Engineer: Which surface of the chemotaxis protein CheY does this antibody Fv cover? These are the starting sequences.

Target: MYRLMIVDDSMIIRNRISRTTEEQFSVVCMAKNGKEAIDLCKKYQPDIVTIDLTMPEMDGIETIPKLLEVHPSVQILVVSALNDEATGLEALELGASGFLTKPFTENGLLKALNEIVEFIEEED

Antibody: VH: QVQLVQSGAEVKKPGASVKVSCKAFGYGFTQRVIHWVRQAPGQGLEWVGWIFPKVGWTNYAQKFQGRVTMTRDTSISTAYMELSRLRSDDTAVYYCARGNNRDFRLDIWGQGTMVTVSS VL: DIQMTQSPSSVSASVGDRVTIACRASESVNNRLNWYQQRPGKAPQLLIYAASNLQSGVPSRFSGSGSGTDFTLTINSLQPEDFATYYCQQNSLKSSTFGGGTKLEIK

Computed backbone of the complex, before any changes:
């Protein structure tokens, strides 16, 4: 099972993602902000990270390159309620692997994660 | 296996439009940016723009702003580039190529579509 | 817009030779520099990405170096199949620019 870290400031969203993904992915840690995400990413070395762009204590954008610094092979799926194309493009420019907008369906989340898994399998 | 297959050659008159298609096979289409690159006969490669199929976002080279439109149909894993108000110096082979957001390589290229604009 | 200056525009060499091709950016592109090979009548093929990483399936006689504004593609011990045109490319989601190309011809 691929190892997943969930980063979102909302406990409701973290738990929803965890429940939706637990049959296909091993949720190894959850973080409520970017600082915590960096520390846990270094410790747990997840294969995939889902990350909210608008977290209050650390901008999700700023977190992306830090995650890649501590875990260069990590695949990052950006999950956000953003209607702002510029912010989404900046996340992709900084190395995010994919993008998923809120609100999302359970099927939509799983499809996005399976698309991200393809990046891992292509690199093998 | 993984490949991009483009529509066939086009012959157009000046002032017309052309729409080239690029169908993806063997990978998840929506999360990989598709670039369009052209090459006039005997000339170098020229970037036209890209589309991100997941959300339909685009970015065009300044030279093509106002004349190019890139779209996609995710249900058939196909990207499109439409170039309007064609002129003779738009005669080129048009390529689509698959991008990578980590390192920005273009690792898979379509076979190219020759567009000829004859006066 | 970022300009990419590629030199030389052409080079004649023999099988077994070592060839270097230079690419210079008008401003820093960090390591976001790719190299492509194009044979006549064919689509370009990726050789090098992120300045120095060899694409899977590309022979080890190809190497890339540089960062910032100055980049080099090196081909050690040329083979007959290496006679083609080579392009550098700076690439990001904000902009993309190809160099003018270097045609490598058999001497």
């Amino acid at each position: 099972m691929y190892r997943l870290m969930i980063v979102d400031d909302s406990m409701i969203i973290r738990n929803r993602i965890s429940r939706t993904t637990e049959e296909q992915f091993s949720v190894v840690c959850m973080a409520k902000n970017g600082k915590e995400a960096i520390d846990l990413c270094k410790k747990y070395q997840p294969d995939i990270v889902t990350i909210d762009l608008t977290m209050p204590e650390m901008d999700g954008i700023e977190t992306i390159p830090k995650l890649l610094e501590v875990h260069p092979s990590v695949q990052i799926l950006v999950v956000s309620a953003l209607n702002d194309e510029a912010t989404g493009l900046e996340a992709l420019e900084l190395g995010a692997s994919g993008f998923l907008t809120k609100p999302f369906t359970e099927n939509g989340l799983l499809k996005a994660l399976n698309e991200i898994v393809e990046f891992i399998e292509e690199e093998d | 296996q993984v490949q991009l297959v483009q529509s066939g050659a086009e012959v157009k008159k000046p002032g017309a439009s052309v729409k080239v298609s690029c169908k993806a096979f063997g990978y998840g289409f929506t999360q990989r940016v598709i670039h369009w690159v052209r090459q006039a006969p005997g000339q170098g490669l020229e970037w036209v723009g890209w589309i991100f199929p997941k959300v339909g976002w685009t970015n065009y080279a300044q030279k093509f702003q106002g004349r190019v439109t890139m779209t996609r149909d995710t249900s058939i894993s196909t990207a499109y580039m439409e170039l309007s108000r064609l002129r003779s110096d738009d005669t080129a082979v048009y390529y689509c190529a698959r991008g990578n957001n980590r390192d920005f390589r273009l690792d898979i290229w379509g076979q190219g579509t020759m567009v000829t604009v004859s006066s | 817009d970022i300009q990419m200056t590629q030199s030389p525009s052409s080079v004649s060499a023999s099988v077994g030779d070592r060839v270097t091709i230079a690419c210079r950016a008008s401003e820093s592109v960090n390591n976001r520099l790719n190299w492509y090979q194009q044979r006549p009548g064919k689509a370009p093929q990726l050789l090098i990405y992120a300045a120095s990483n060899l694409q899977s399936g590309v022979p080890s006689r190809f190497s890339g170096s540089g960062s910032g504004t100055d980049f080099t593609l090196t081909i050690n011990s040329l083979q007959p199949e290496d006679f083609a045109t080579y392009y550098c490319q700076q690439n990001s989601l904000k902009s993309s620019t190809f160099g003018g190309g270097t045609k490598l011809e058999i001497k």

Analyst: It covers the helix carrying Leu89, Leu92 and Glu93, the strand carrying Phe99, nearby loops, and an acidic helical stretch from Glu115 to Glu122. Every structure and outcome here is predicted, with no binding measurements involved. Antibody residues are marked HC or LC for heavy or light chain, and unmarked ones are CheY's. Numbering is sequential along each chain.

Engineer: HC Asn101 rests against CheY's Leu92. What does threonine in its place do to affinity?

Analyst: Predicted affinity falls sharply. Threonine keeps Leu92 and hydrogen-bonds to the Ala96 backbone, but HC Gly28 and HC Gln31 lose bonds to Glu118 and Phe99. The swap may shift how the neighboring loop sits.

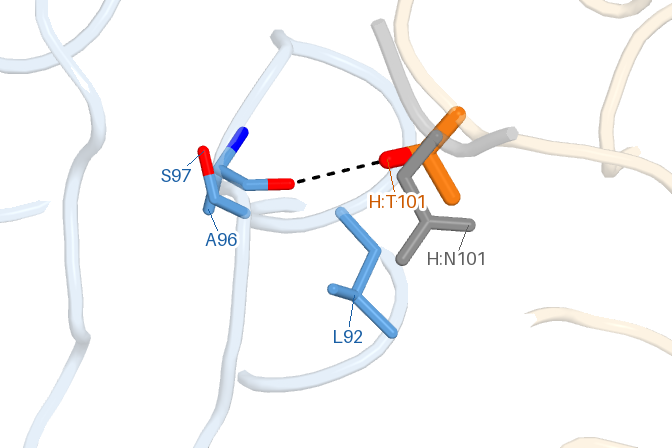
Threonine (orange) in place of HC Asn101 (gray), with CheY's Leu92, Ala96 and Ser97 in blue. Here and below, any dashes link polar atoms that lie close in one sampled model; the discussion ignores those that don't recur across predictions.

Engineer: HC Trp57 lies across Glu85, Gly88, Leu89 and Phe99. Is lysine in its place harmful or helpful?

Analyst: Very harmful, by prediction. The variant has no reliable modelled pose, so its contacts are unknown. A slender, charged chain probably cannot cover this largely nonpolar patch as the broad ring does.

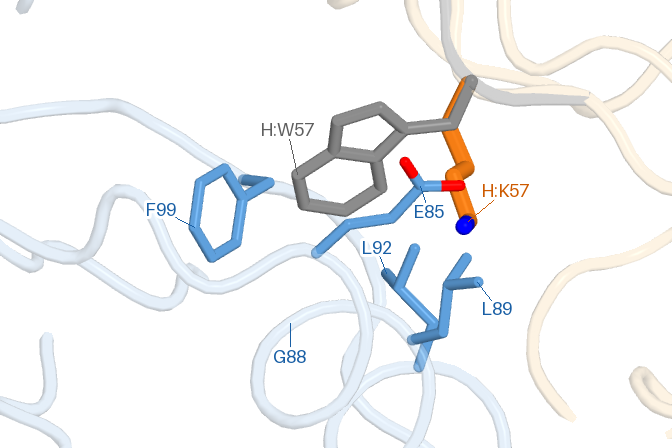
Lysine in place of HC Trp57, overlaid on the earlier pose beside CheY's Glu85, Leu89 and Phe99.

Engineer: LC Lys94 only grazes Glu93. Any binding benefit from arginine in its place?

Analyst: No predicted benefit, and no harm. Arginine settles against Glu93 without forming a salt bridge, and that contact seems to add little.

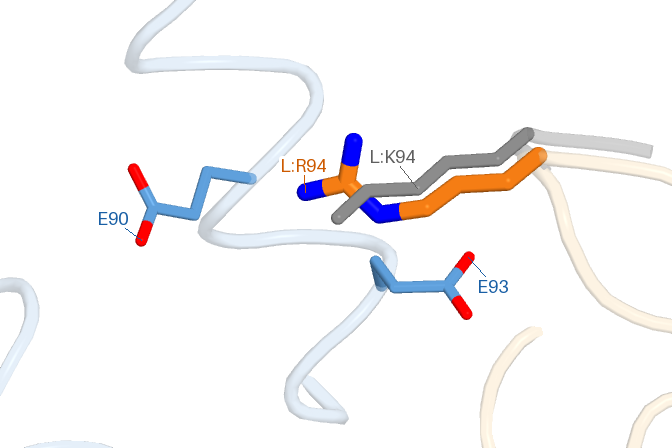
Arginine in place of LC Lys94, near CheY's Glu90 and Glu93.

Engineer: HC Gln31 touches Gly98 and hydrogen-bonds to Glu115 and the Phe99 backbone. How does methionine in its place affect affinity?

Analyst: It raises predicted affinity, making this the incumbent, our best design so far. Methionine nestles against Ser97, Ile116 and Phe119, and HC Lys54 gains a salt bridge to Glu115. Burying nonpolar surface may outweigh the lost hydrogen bonds.

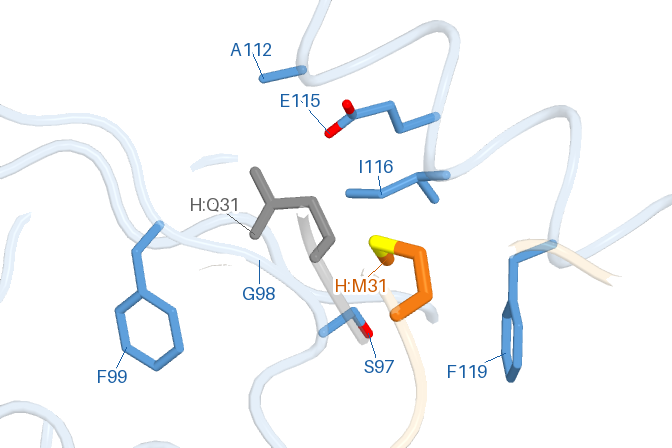
Methionine in place of HC Gln31, among CheY's Ser97, Phe99, Glu115, Ile116 and Phe119.

Engineer: HC Asn101 now touches Gly95 and bonds to the backbones of Leu92 and Ala96. Does tyrosine in its place help or harm the complex?

Analyst: It does severe harm in the prediction. The ring meets Ala96, Ser97 and Phe119, while the backbone bonds vanish and HC Met31 leaves its patch. Since threonine also fares badly, the site probably suits asparagine's particular shape and amide group.

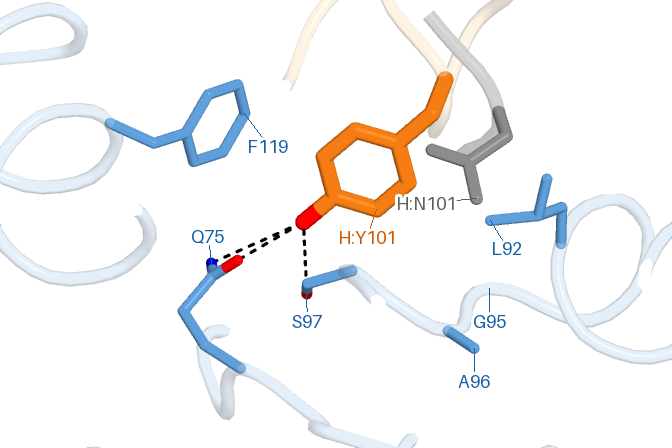
Tyrosine in place of HC Asn101, beside CheY's Leu92, Ala96, Ser97 and Phe119.

Engineer: HC Arg98 has no stable contact with CheY in the incumbent. Is anything gained from lysine in its place?

Analyst: No, it's a predicted liability. Lysine makes no stable contact either, while HC Met31 loses Phe119 and HC Arg32 loses a salt bridge to Glu123. The effect may be indirect, through loop shape.

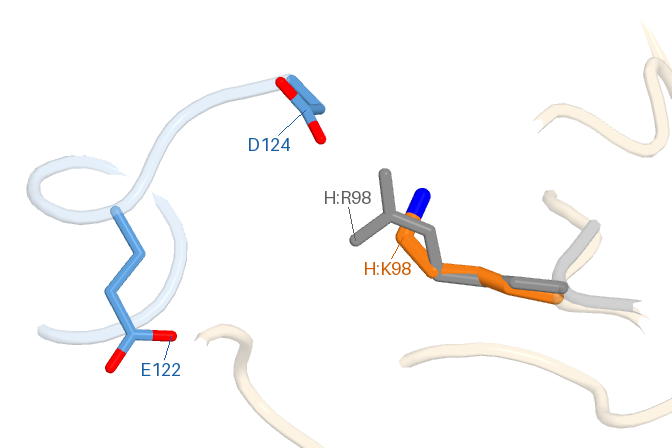
Lysine in place of HC Arg98, with CheY's Glu122 and Asp124.

Engineer: LC Leu93 sits against CheY's Leu92 and Glu93, bonding to the latter through its own backbone. What happens to affinity with isoleucine in its place?

Analyst: Computed affinity drops steeply. Isoleucine keeps those contacts and adds Leu89, but HC Met31 loses Ser97, Ile116 and Phe119. The local contacts don't explain the drop; branching nearer the backbone might tilt the antibody.

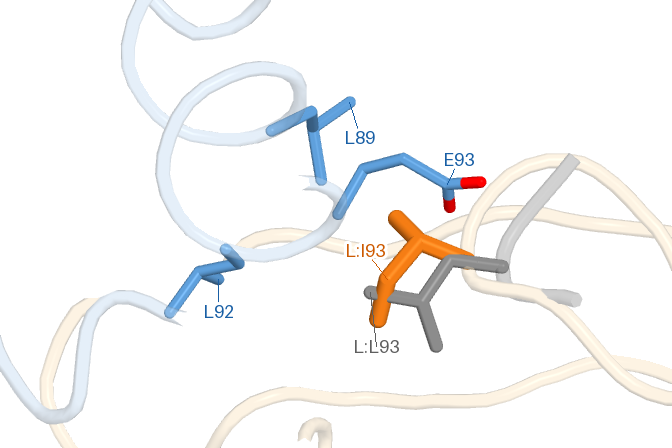
Isoleucine in place of LC Leu93, beside CheY's Leu89, Leu92 and Glu93.

Engineer: HC Lys54 has that salt bridge to Glu115. Is glutamate in its place harmful or helpful?

Analyst: Helpful, the prediction says, and this becomes the incumbent. Glutamate only brushes Phe99 and Leu100, but HC Gly28 and HC Thr30 regain hydrogen bonds to Glu118 and Glu115. Removing the lysine may free Glu115 to engage their loop, so a salt bridge isn't always worth keeping.

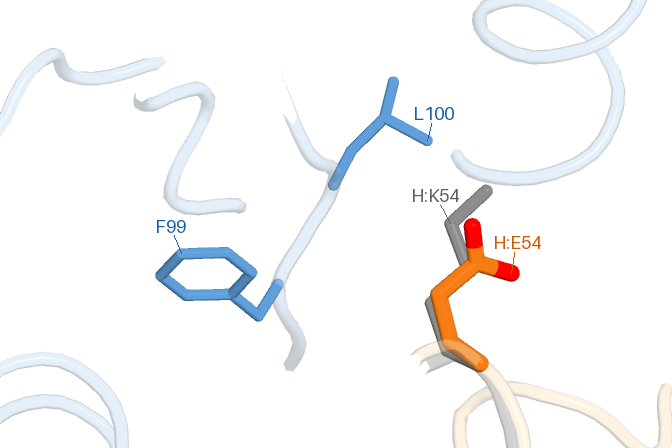
Glutamate in place of HC Lys54, near CheY's Phe99 and Leu100, with the previous binder overlaid on the new pose.

Engineer: This trial pairs methionine in place of HC Trp57 with valine in place of HC Asn101. The tryptophan covers its original patch plus Leu92, and the asparagine bonds to the Ser97 backbone. Any benefit to binding?

Analyst: None; binding is expected to weaken. Methionine keeps the helix contacts but misses Phe99, and valine touches Ser97 without the bond. Either loss could matter, and the trial can't separate them.

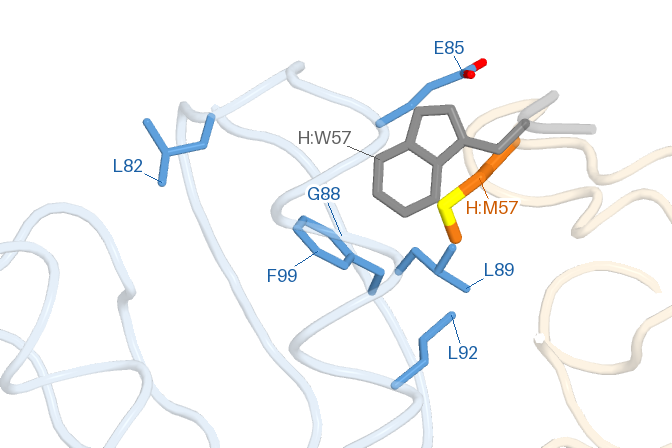
Methionine in place of HC Trp57, with CheY's Glu85, Leu89, Leu92 and Phe99.

Engineer: In the present incumbent, HC Arg98 forms a salt bridge with Glu122. What does leucine in its place do to affinity?

Analyst: It greatly lowers modelled affinity. Leucine makes no lasting contact with CheY. The lost charge probably matters, but lysine's earlier result suggests that arginine's reach or support of the loop counts too.

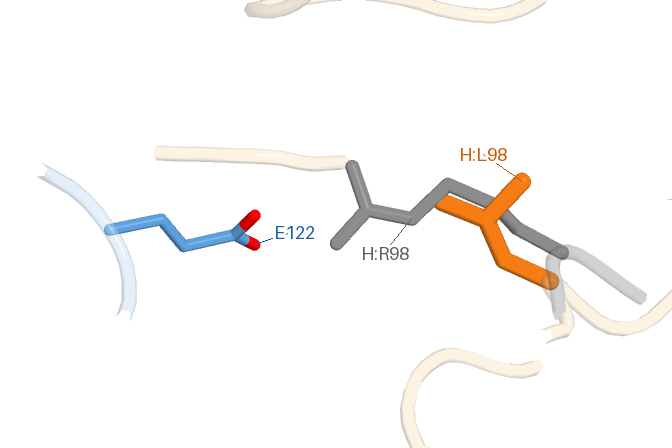
Leucine in place of HC Arg98, with CheY's Glu122.

Engineer: HC Phe52 presses on Leu92, Gly98 and Phe99. Does leucine in its place hurt or help?

Analyst: Neither; it's predicted to be roughly neutral, so the incumbent stays. Leucine just skims Leu92, while LC Ser92 gains a hydrogen bond to Glu93. That bond may compensate, or the ring may contribute less than its contacts suggest.

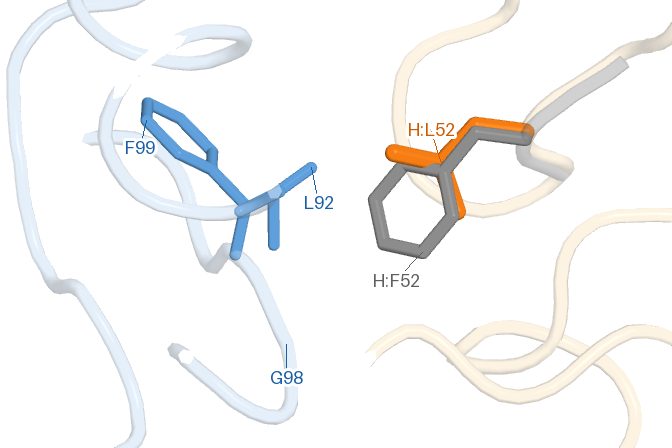
Leucine in place of HC Phe52, near CheY's Leu92, Gly98 and Phe99.

Engineer: HC Thr30 bonds to Glu115 through both side chain and backbone, and HC Phe52 still covers its patch. Any benefit from tyrosine in place of HC Thr30 together with valine in place of HC Phe52?

Analyst: No, the pair is a computed liability. Tyrosine leans on Lys111 and Glu115 but keeps only the backbone bond, and valine reaches only Leu92. The missing bond or thinner packing could be responsible, though neither swap is tested alone.

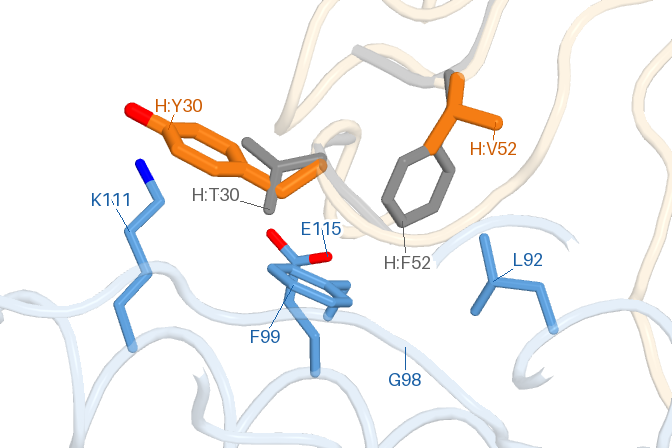
Tyrosine in place of HC Thr30 and valine in place of HC Phe52, with CheY's Leu92, Phe99, Lys111 and Glu115.

Engineer: HC Met31 now contacts Leu77, Gly98, Phe99, Ala112, Glu115 and Phe119, while HC Gly99 has no consistent partner on CheY. What do glutamine in place of HC Met31 and leucine in place of HC Gly99 do to affinity?

Analyst: Together they raise predicted affinity, and both enter the incumbent. Glutamine bonds to the Phe99 backbone again, while leucine makes no consistent contact. HC Arg32 gains a salt bridge to Glu118, and HC Arg102 a hydrogen bond to Gln75. Leucine may stiffen its loop, but neither swap can take the credit alone.

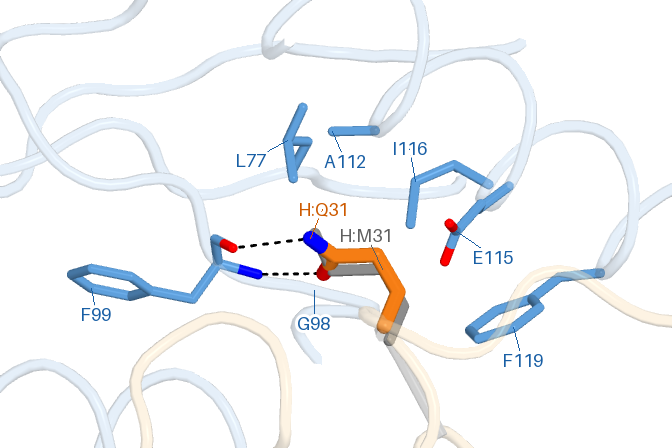
Glutamine in place of HC Met31, among CheY's Phe99, Ala112, Glu115 and Phe119.

Engineer: The backbone of HC Gly28 bonds to Glu118. Is asparagine in its place helpful or harmful?

Analyst: Harmful to the modelled complex. It bonds to Glu115 and the Lys111 backbone instead, while HC Arg32 loses Glu118 and HC Arg102 loses its bonds to Gln75 and Gly95. Glycine probably allows a better fit overall.

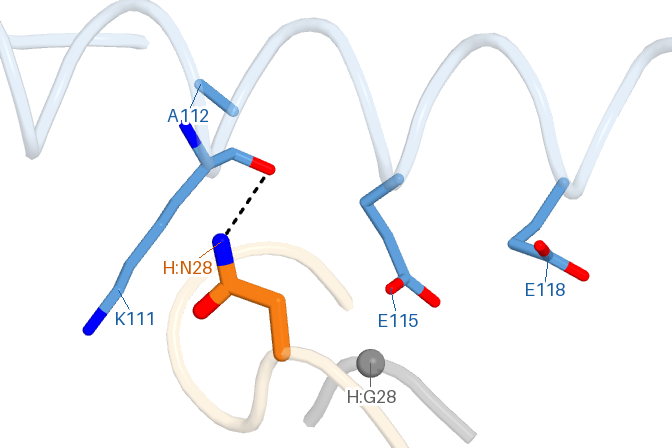
Asparagine in place of HC Gly28, beside CheY's Lys111, Glu115 and Glu118.

Engineer: LC Arg32 forms a salt bridge with Glu93 and bonds to its backbone. Does binding gain from asparagine in its place?

Analyst: No gain or loss to speak of is predicted, so arginine stays. Asparagine has no steady hold on CheY, while HC Asn100 picks up Phe119. The bridge may be worth little, or the new contact may offset its loss.

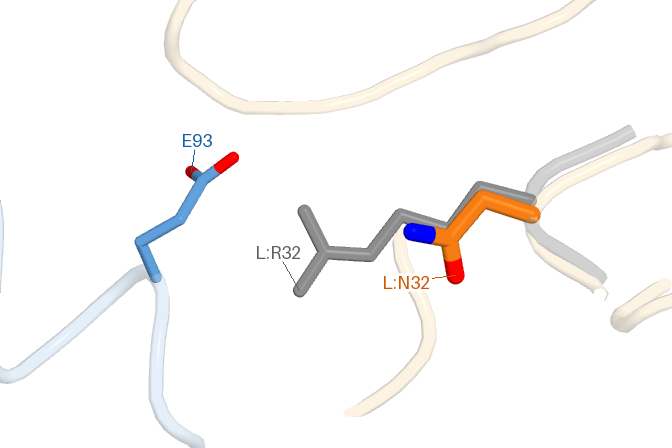
Asparagine in place of LC Arg32, with CheY's Glu93.

Engineer: Which design comes out best overall?

Analyst: The current incumbent: VH: QVQLVQSGAEVKKPGASVKVSCKAFGYGFTQRVIHWVRQAPGQGLEWVGWIFPEVGWTNYAQKFQGRVTMTRDTSISTAYMELSRLRSDDTAVYYCARLNNRDFRLDIWGQGTMVTVSS VL: DIQMTQSPSSVSASVGDRVTIACRASESVNNRLNWYQQRPGKAPQLLIYAASNLQSGVPSRFSGSGSGTDFTLTINSLQPEDFATYYCQQNSLKSSTFGGGTKLEIK

Its predicted binding is far better than the starting design's. With HC Gln31 restored, it differs only by glutamate in place of HC Lys54 and leucine in place of HC Gly99.

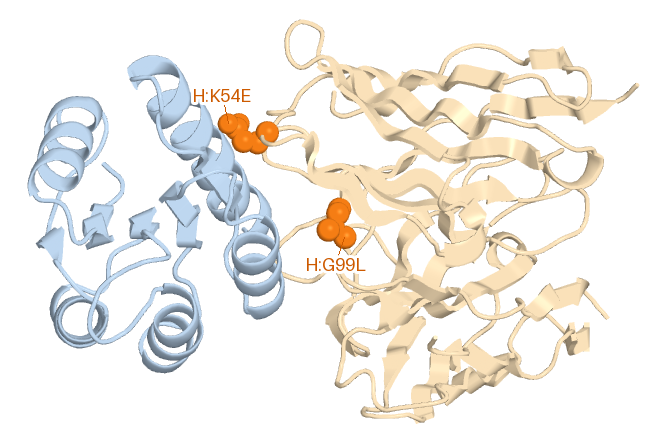
The final complex, with CheY pale blue, the antibody pale orange, and the side chains of HC Glu54 and HC Leu99 as orange spheres.

Engineer: So what does CheY want from a binder?

Analyst: The predictions favor nonpolar cover over Leu89, Leu92 and Phe99, notably the broad ring of HC Trp57 and the shape of LC Leu93. Along the acidic helix, they favor tiny HC Gly28, hydrogen bonds from HC Thr30 and HC Gln31, and salt bridges from HC Arg32 and HC Arg98. Methionine also serves at HC position 31, depending on the surrounding sequence. HC Asn101 and HC Arg102 supply polar groups for CheY's backbone, while HC Glu54 and HC Leu99 appear to act indirectly, if the leucine contributes.

HC Phe52, LC Arg32 and LC Lys94 each tolerate the single swap tried. The predictions argue against lysine at HC positions 54 and 57, branched or bulky replacements for HC Asn101, and asparagine in place of HC Gly28. Even look-alike swaps, lysine in place of HC Arg98 or isoleucine in place of LC Leu93, are expected to weaken binding.